The starting design is a 120-residue nanobody directed against the archaeal 50S ribosomal protein L14e.

Target sequence: MVVERGRVCTKLLGREAGNICAITERVDKNFAMVVGPNVRKRRCNITHLELHDTKLELPDEASDDDFINELTKMIQ

Starting design: EVQLAESGGGLVEPGGSLRLSCAASGRTSSIRAMGWGRQAPGKQRELVATITSRGSTLYVDSVKGRFTISRDNAKNTVYLQMNSLKPEDTAVYYCNALFKIRPGNAQMSWGQGTQVTVSS

This is the structural model for those sequences.
């Protein structure tokens, strides 16, 4: 799985562990920005993410809320 | 679903050690990760150690170097070796498993918990 914008993940550690999220951007080799319905937008260590086969197909200008809405549809 | 049974909690003095065990049963082939969370009084539950199906281990900074998670895949059992215990480690410790429910979606299941108390 590629660490990239739109990659669907699950948090593996901390208070938000188990919550679905998606990568909005890769910050560097170790960190990516993530958002989700129950995941606050923040920098996250990539090793703390379980990457899924699914990638959200959203426009480059899509907002964080657009990502959250798509993830919400996936878990319904 | 996945059922989890944990054991090994107790009372220990600061600097002491405990080893927690958790056996998983049910639909264990769908498990992607297993781990240990803890909830201290008045605090939110926090997953502090995780072992993935590939064998990678993860720890929050507060336990790194003191806690070791390990897994016996033949028995679907995870262990948490807790060394150099501190009063702030006092909490109910919950075993957990992350399992796939459908493409792009996973769920955590939690055990009933075992009390760990670190006190003089």
């Amino acid at each position: 799985m590629v660490v990239e914008r739109g990659r669907v993940c699950t948090k593996l550690l901390g208070r938000e562990a188990g919550n679905i999220c998606a990568i909005t951007e890769r910050v560097d080799k170790n960190f990516a920005m993530v958002v989700g319905p129950n995941v606050r937008k923040r920098r996250c260590n990539i090793t703390h993410l379980e990457l899924h086969d699914t990638k959200l197909e959203l426009p480059d200008e899509a907002s964080d809320d657009d990502f959250i809405n798509e993830l919400t549809k996936m878990i319904q | 679903e996945v059922q989890l049974a944990e054991s090994g909690g107790g009372l220990v003095e600061p600097g002491g050690s405990l080893r927690l065990s958790c056996a998983a049963s049910g639909r264990t082939s769908s498990i992607r990760a297993m781990g240990w969370g803890r909830q201290a009084p008045g605090k939110q539950r926090e997953l502090v150690a995780t072992i993935t199906s590939r064998g990678s281990t993860l720890y929050v900074d507060s336990v790194k170097g003191r806690f070791t998670i390990s897994r016996d895949n033949a028995k679907n059992t995870v262990y948490l070796q807790m060394n150099s215990l501190k009063p702030e480690d006092t909490a109910v410790y919950y075993c957990n498993a992350l399992f796939k429910i459908r493409p792009g979606n996973a769920q955590m299941s939690w055990g009933q918990g075992t009390q760990v108390t670190v006190s003089s």

All structures and outcomes described here are computed predictions, and none has been measured experimentally. Residues are numbered sequentially along each chain, not by an antibody scheme.

The binder's framework residues Gln44, Glu46, Leu47 and Val60 lie against the target loop spanning Leu12 to Ala17. In CDR2, Thr50 hydrogen-bonds to the backbone of target Leu12, while Leu58 contacts target Leu12, Leu13, Thr47 and His48. In CDR3, Leu98 meets target Thr10 and Glu50, Met108 covers target Ala17 and Gly18, and Arg102 hydrogen-bonds to the backbone of target Met74 and Gln76.

## Design 1: position 108

Leucine in place of Met108 is expected to reduce affinity, so the starting sequence remains the working design. Leucine keeps the contact with target Gly18 but loses Ala17, suggesting that the longer, flexible methionine spans this surface better.

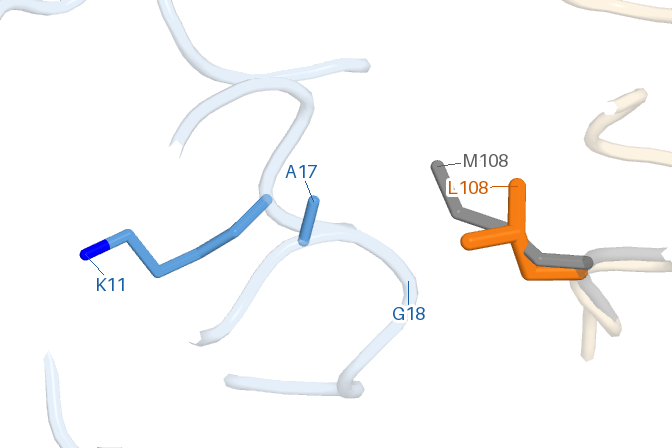
Leucine (orange) in place of binder Met108 (gray), with target Lys11, Ala17 and Gly18 in blue. Dashes in these pictures mark polar contacts in a single prediction; the text counts only contacts that most of the models share.

## Design 2: positions 56 and 104

Alanine in place of Ser56 in CDR2, together with phenylalanine in place of Gly104 in CDR3, is predicted to be beneficial, and this becomes the working design. Ala56 contacts target Thr47, whereas serine had no stable partner. Phe104 rests against target Val8, Ile20, His52, Thr54 and Met74, a largely hydrophobic patch that glycine only grazed.

The binder also shifts: Gln44 and Glu46 leave the target loop, Thr50 gains target Leu13, and Thr52 gains target Leu12 and Leu13. Covering the patch plausibly helps, but neither mutation can be credited alone.

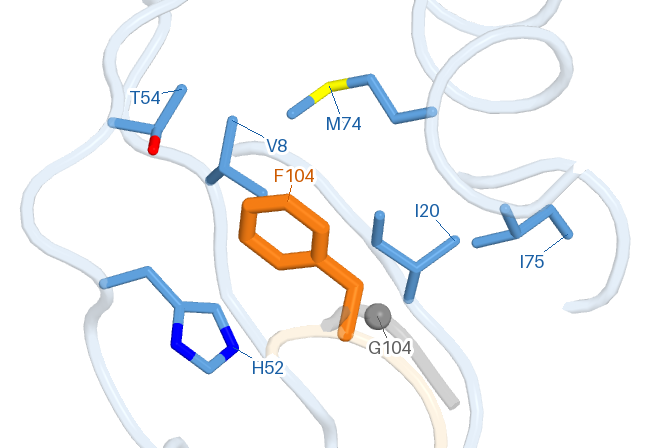
Phenylalanine in place of Gly104, with the old binder superposed on the new pose, beside target Val8, Ile20, His52, Thr54 and Met74.

## Design 3: position 33

Proline in place of Ala33 in CDR1 is predicted to be strongly deleterious and is discarded. Alanine only brushes target Leu12, yet with proline the binder cannot be placed reliably. So slight a contact does not explain this, though proline may distort the local backbone.

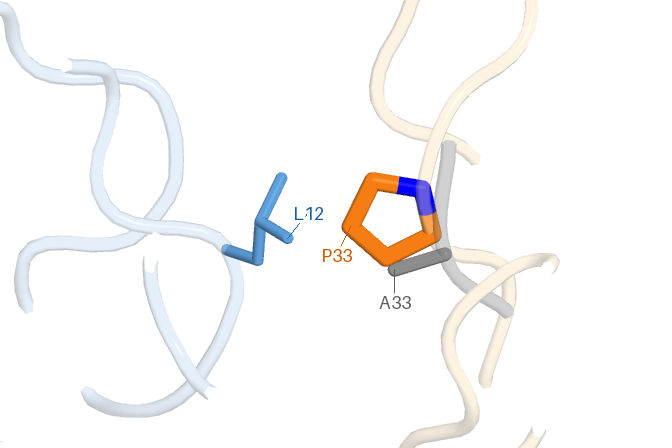
Proline in place of Ala33, near target Leu12.

## Design 4: position 98

Tyrosine in place of Leu98 is expected to reduce affinity and is not kept. In the working design, leucine contacts target Leu12, Ala17 and Gly18. Tyrosine keeps Leu12 but trades the others for target Thr10 and Glu50, hydrogen-bonding to the latter. The binder shifts, regaining its Gln44 and Glu46 contacts and losing those of Thr50 and Thr52. The larger ring may be incompatible with the working pose.

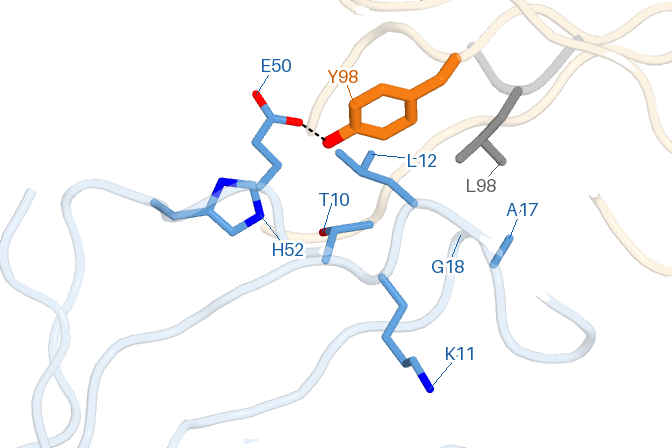
Tyrosine in place of Leu98, with target Thr10, Leu12, Ala17, Gly18 and Glu50.

## Design 5: position 58

With asparagine in place of Leu58, expected affinity falls sharply, and leucine stays. Leucine lies against target Leu13, while asparagine only skims target Leu13 and His48. Lost hydrophobic contact may contribute, although this design alone cannot establish the cause.

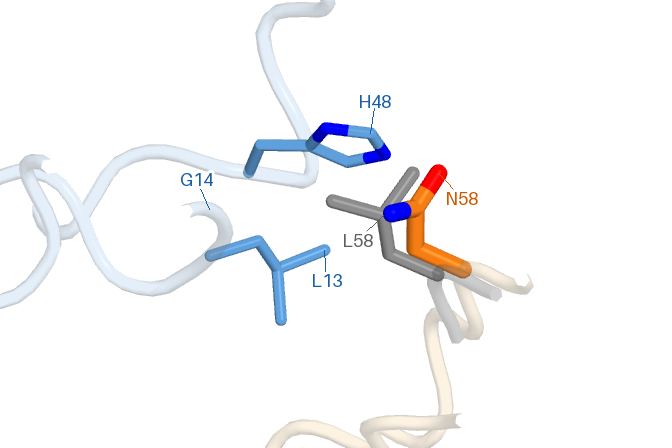
Asparagine in place of Leu58, with target Leu13, Gly14 and His48.

## Design 6: position 98

Methionine in place of Leu98 is predicted to be highly deleterious and is dropped. It retains target Leu12 and Gly18 but loses Ala17. Both side chains are hydrophobic, so shape appears to matter here.

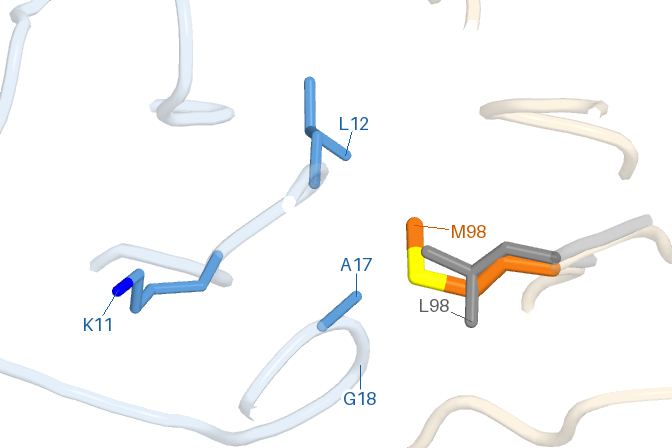
Methionine in place of Leu98, with target Leu12, Ala17 and Gly18.

## Design 7: position 105

Valine in place of Asn105 in CDR3 is expected to enhance affinity and joins the working design. Asparagine hardly reached target Ile75, whereas valine settles against it, and binder Arg102 gains a hydrogen bond to the Ile75 backbone. A nonpolar side chain probably suits this aliphatic neighbor better than an amide does.

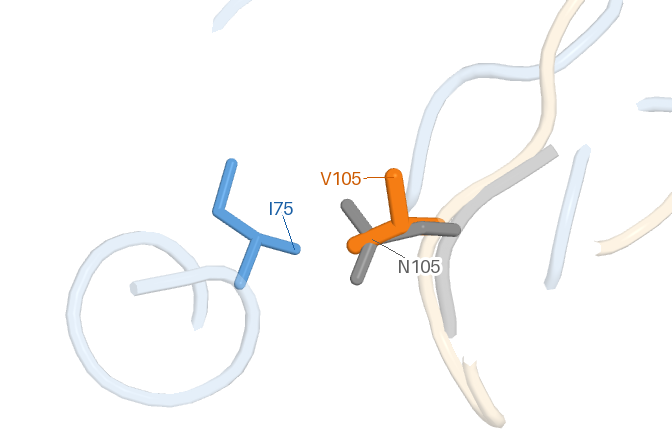
Valine in place of Asn105, beside target Ile75.

## Design 8: position 58

Aspartate in place of Leu58 is predicted to be neutral, and leucine is retained. Contact with target Leu13 becomes marginal, as it did with asparagine in the previous working design. Losing that contact therefore cannot by itself explain the asparagine penalty, and the difference remains unexplained.

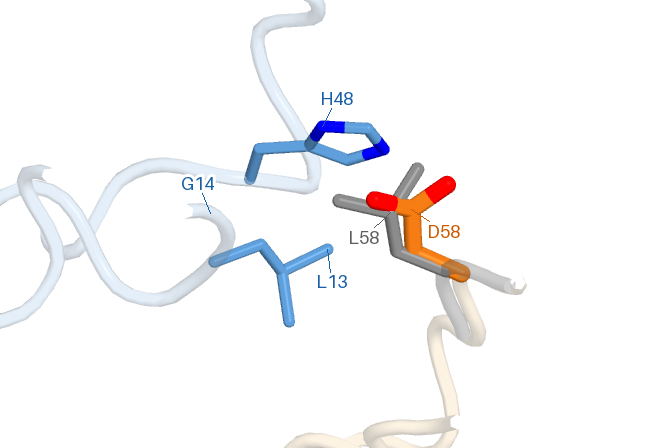
Aspartate in place of Leu58, with target Leu13, Gly14 and His48.

## Design 9: position 104

Tyrosine in place of Phe104 leaves expected affinity about the same, so phenylalanine stays. The ring still contacts target Val8, Ile20, His52 and Met74, while a hydrogen bond replaces the packing against target Thr54. The patch seems to accept either ring.

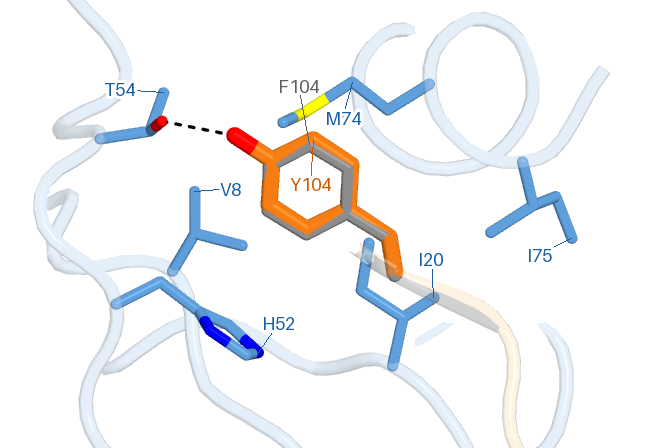
Tyrosine in place of Phe104, among target Val8, Ile20, His52, Thr54 and Met74.

## Design 10: position 32

Tyrosine in place of Arg32 in CDR1 is predicted to be beneficial and is carried forward. Arginine formed a salt bridge with target Glu50, whereas tyrosine lies against both Glu50 and target Leu12. Binder Lys100 also loses its salt bridge to Glu50. Aromatic packing may be worth more here than these ion pairs, which must compete with water.

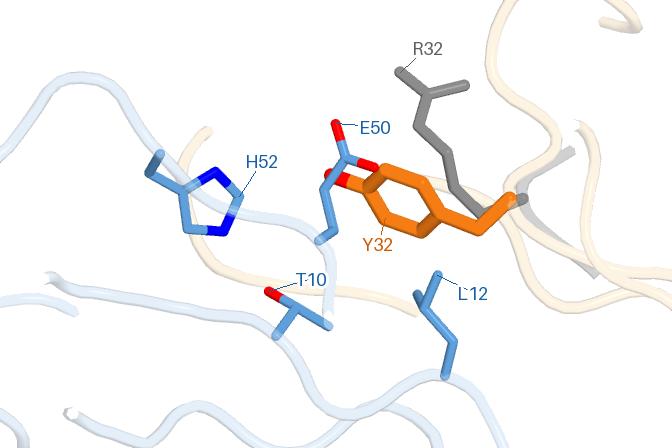
Tyrosine in place of Arg32, with target Thr10, Leu12, Glu50 and His52.

## Design 11: positions 50 and 98

Combining leucine in place of Thr50 with isoleucine in place of Leu98 is expected to reduce affinity greatly, and neither is adopted. Leu50 contacts target Leu13 as threonine did, but Ile98 keeps only target Leu12. Binder Tyr32 gains target Thr10, while binder Thr52 and Ala56 lose target Leu13 and Thr47, respectively. The two mutations' effects cannot be separated here.

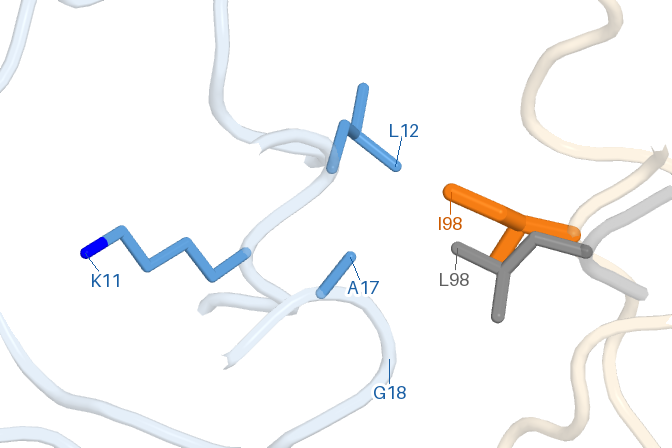
Isoleucine in place of Leu98, with target Leu12, Ala17 and Gly18.

## Design 12: position 104

Tyrosine in place of Phe104, now alongside binder Tyr32, is again predicted to be neutral and is not kept. It preserves all of phenylalanine's contacts and adds a hydrogen bond to target Thr54. That bond may merely repay the cost of removing water from the hydroxyl.

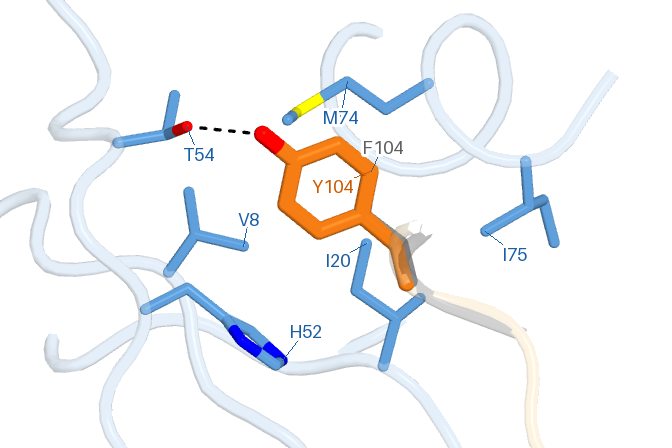
Tyrosine in place of Phe104, with target Val8, Ile20, His52, Thr54 and Met74.

## Design 13: positions 58 and 98

Isoleucine in place of Leu58 plus threonine in place of Leu98 is predicted to be deleterious, leaving the working design unchanged. Ile58 moves from target Leu13 to Thr47 and His48. Thr98 contacts target Leu12 and hydrogen-bonds to its backbone, but gives up Ala17 and Gly18.

Elsewhere, binder Thr52 loses target Leu12 and Leu13, and binder Leu47 gains target Leu13. Binder Phe104 adds a backbone hydrogen bond to target Thr10, and binder Ala106 exchanges packing against target Gly18 for another. The new bonds apparently do not offset the losses, for which neither mutation alone can be blamed.

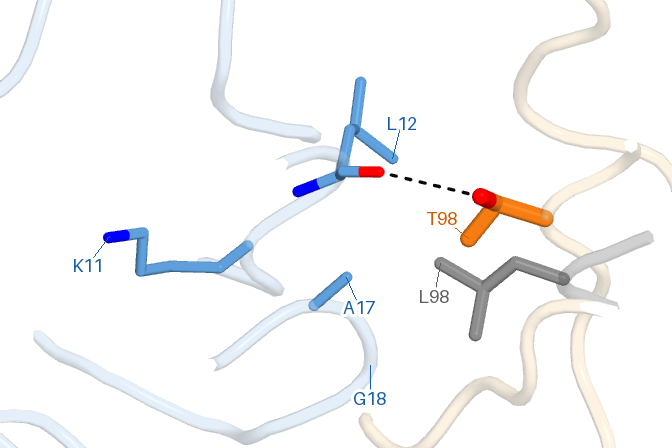
Threonine in place of Leu98, with target Leu12, Ala17 and Gly18.

## Design 14: position 98

In the current working design, tyrosine in place of Leu98 is expected to reduce affinity severely and is rejected. Leucine contacts target Leu12, Ala17 and Gly18, but tyrosine yields no dependable binding arrangement, so there are no new contacts to interpret.

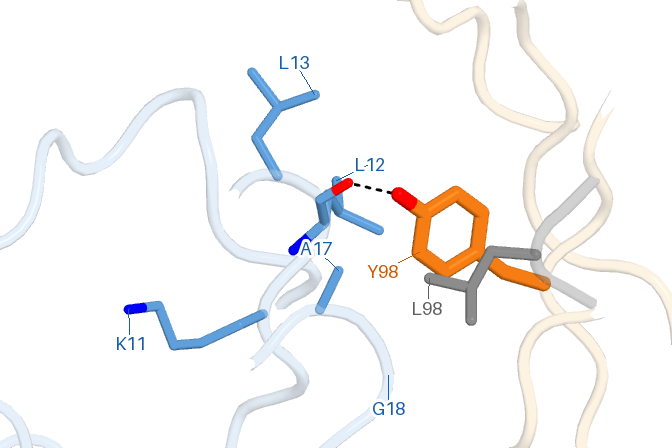
Tyrosine in place of Leu98, with target Leu12, Leu13, Ala17 and Gly18.

## Design 15: position 32

Threonine in place of Tyr32 is predicted to be strongly deleterious, so tyrosine remains. The short side chain scarcely reaches target Leu12 and Glu50, and the return of binder Lys100's salt bridge to Glu50 does not compensate. This supports the inference that the ring's packing matters.

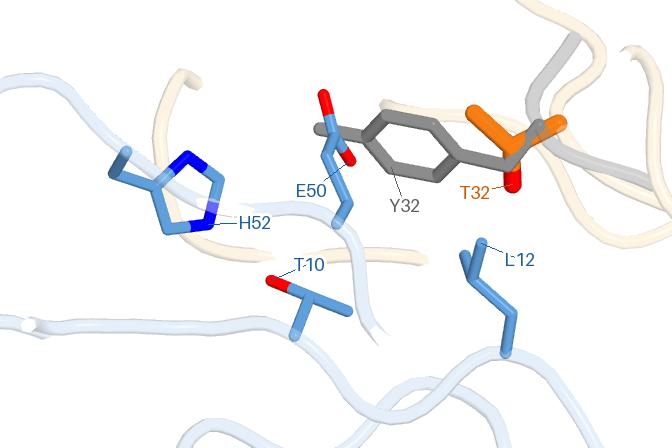
Threonine in place of Tyr32, with target Thr10, Leu12, Glu50 and His52.

## Design 16: position 98

On its own, isoleucine in place of Leu98 is expected to cause a large drop in affinity and is discarded. It keeps target Ala17 but loses Leu12 and Gly18, while binder Tyr32 gains target Thr10. Branching nearer the backbone probably spoils the fit, and this mutation could suffice to explain design 11.

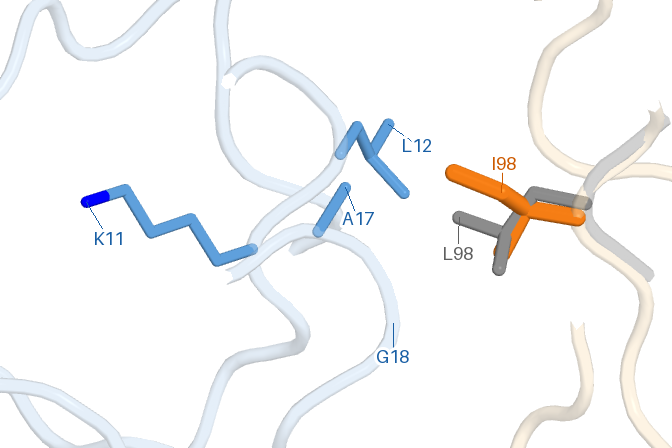
Isoleucine in place of Leu98, with target Lys11, Leu12, Ala17 and Gly18.

## Design 17: position 54

For glutamate in place of Arg54 in CDR2, the predicted effect is neutral, and arginine stays. The salt bridge to target Glu50 disappears and glutamate finds no lasting partner, suggesting that this ion pair contributes little.

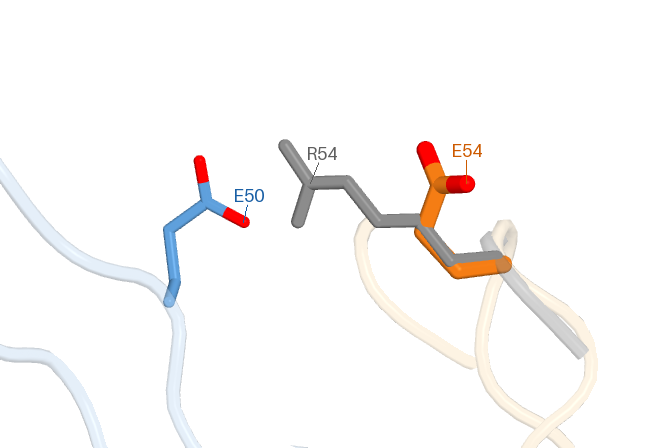
Glutamate in place of Arg54, with target Glu50.

## The final design and what the target favors

Design 10 is the best overall, carrying Tyr32, Ala56, Phe104 and Val105. Its interface is confidently modelled, and its predicted affinity is far better than that of the starting design.

Final design: EVQLAESGGGLVEPGGSLRLSCAASGRTSSIYAMGWGRQAPGKQRELVATITSRGATLYVDSVKGRFTISRDNAKNTVYLQMNSLKPEDTAVYYCNALFKIRPFVAQMSWGQGTQVTVSS

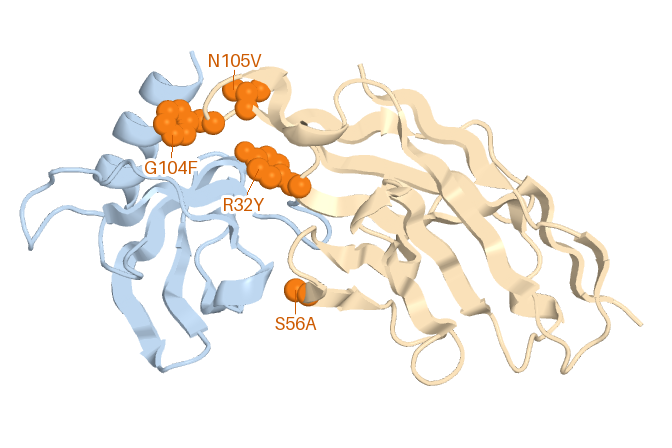
The final complex, with the target pale blue, the binder pale orange and side chains that differ from the start as orange spheres.

The predictions favor close nonpolar packing on two parts of the target. At the patch formed by target Val8, Ile20, His52, Thr54 and Met74, they favor phenylalanine or tyrosine at binder position 104, with valine at 105 against nearby target Ile75. Around target Leu12, they favor tyrosine at binder position 32 and leucine at 98, the only residue tried there that spans target Leu12, Ala17 and Gly18. Binder Thr50, Thr52 and Leu58 cover target Leu13, and binder Ala56 meets target Thr47, although its separate contribution is unknown.

The predictions argue against replacing binder Leu98, even conservatively, and against proline at 33, threonine at 32, leucine at 108 and asparagine at 58, where aspartate is nonetheless tolerated. Added hydrogen bonds, and salt bridges to target Glu50, appear less valuable than side chains whose shape matches the surface.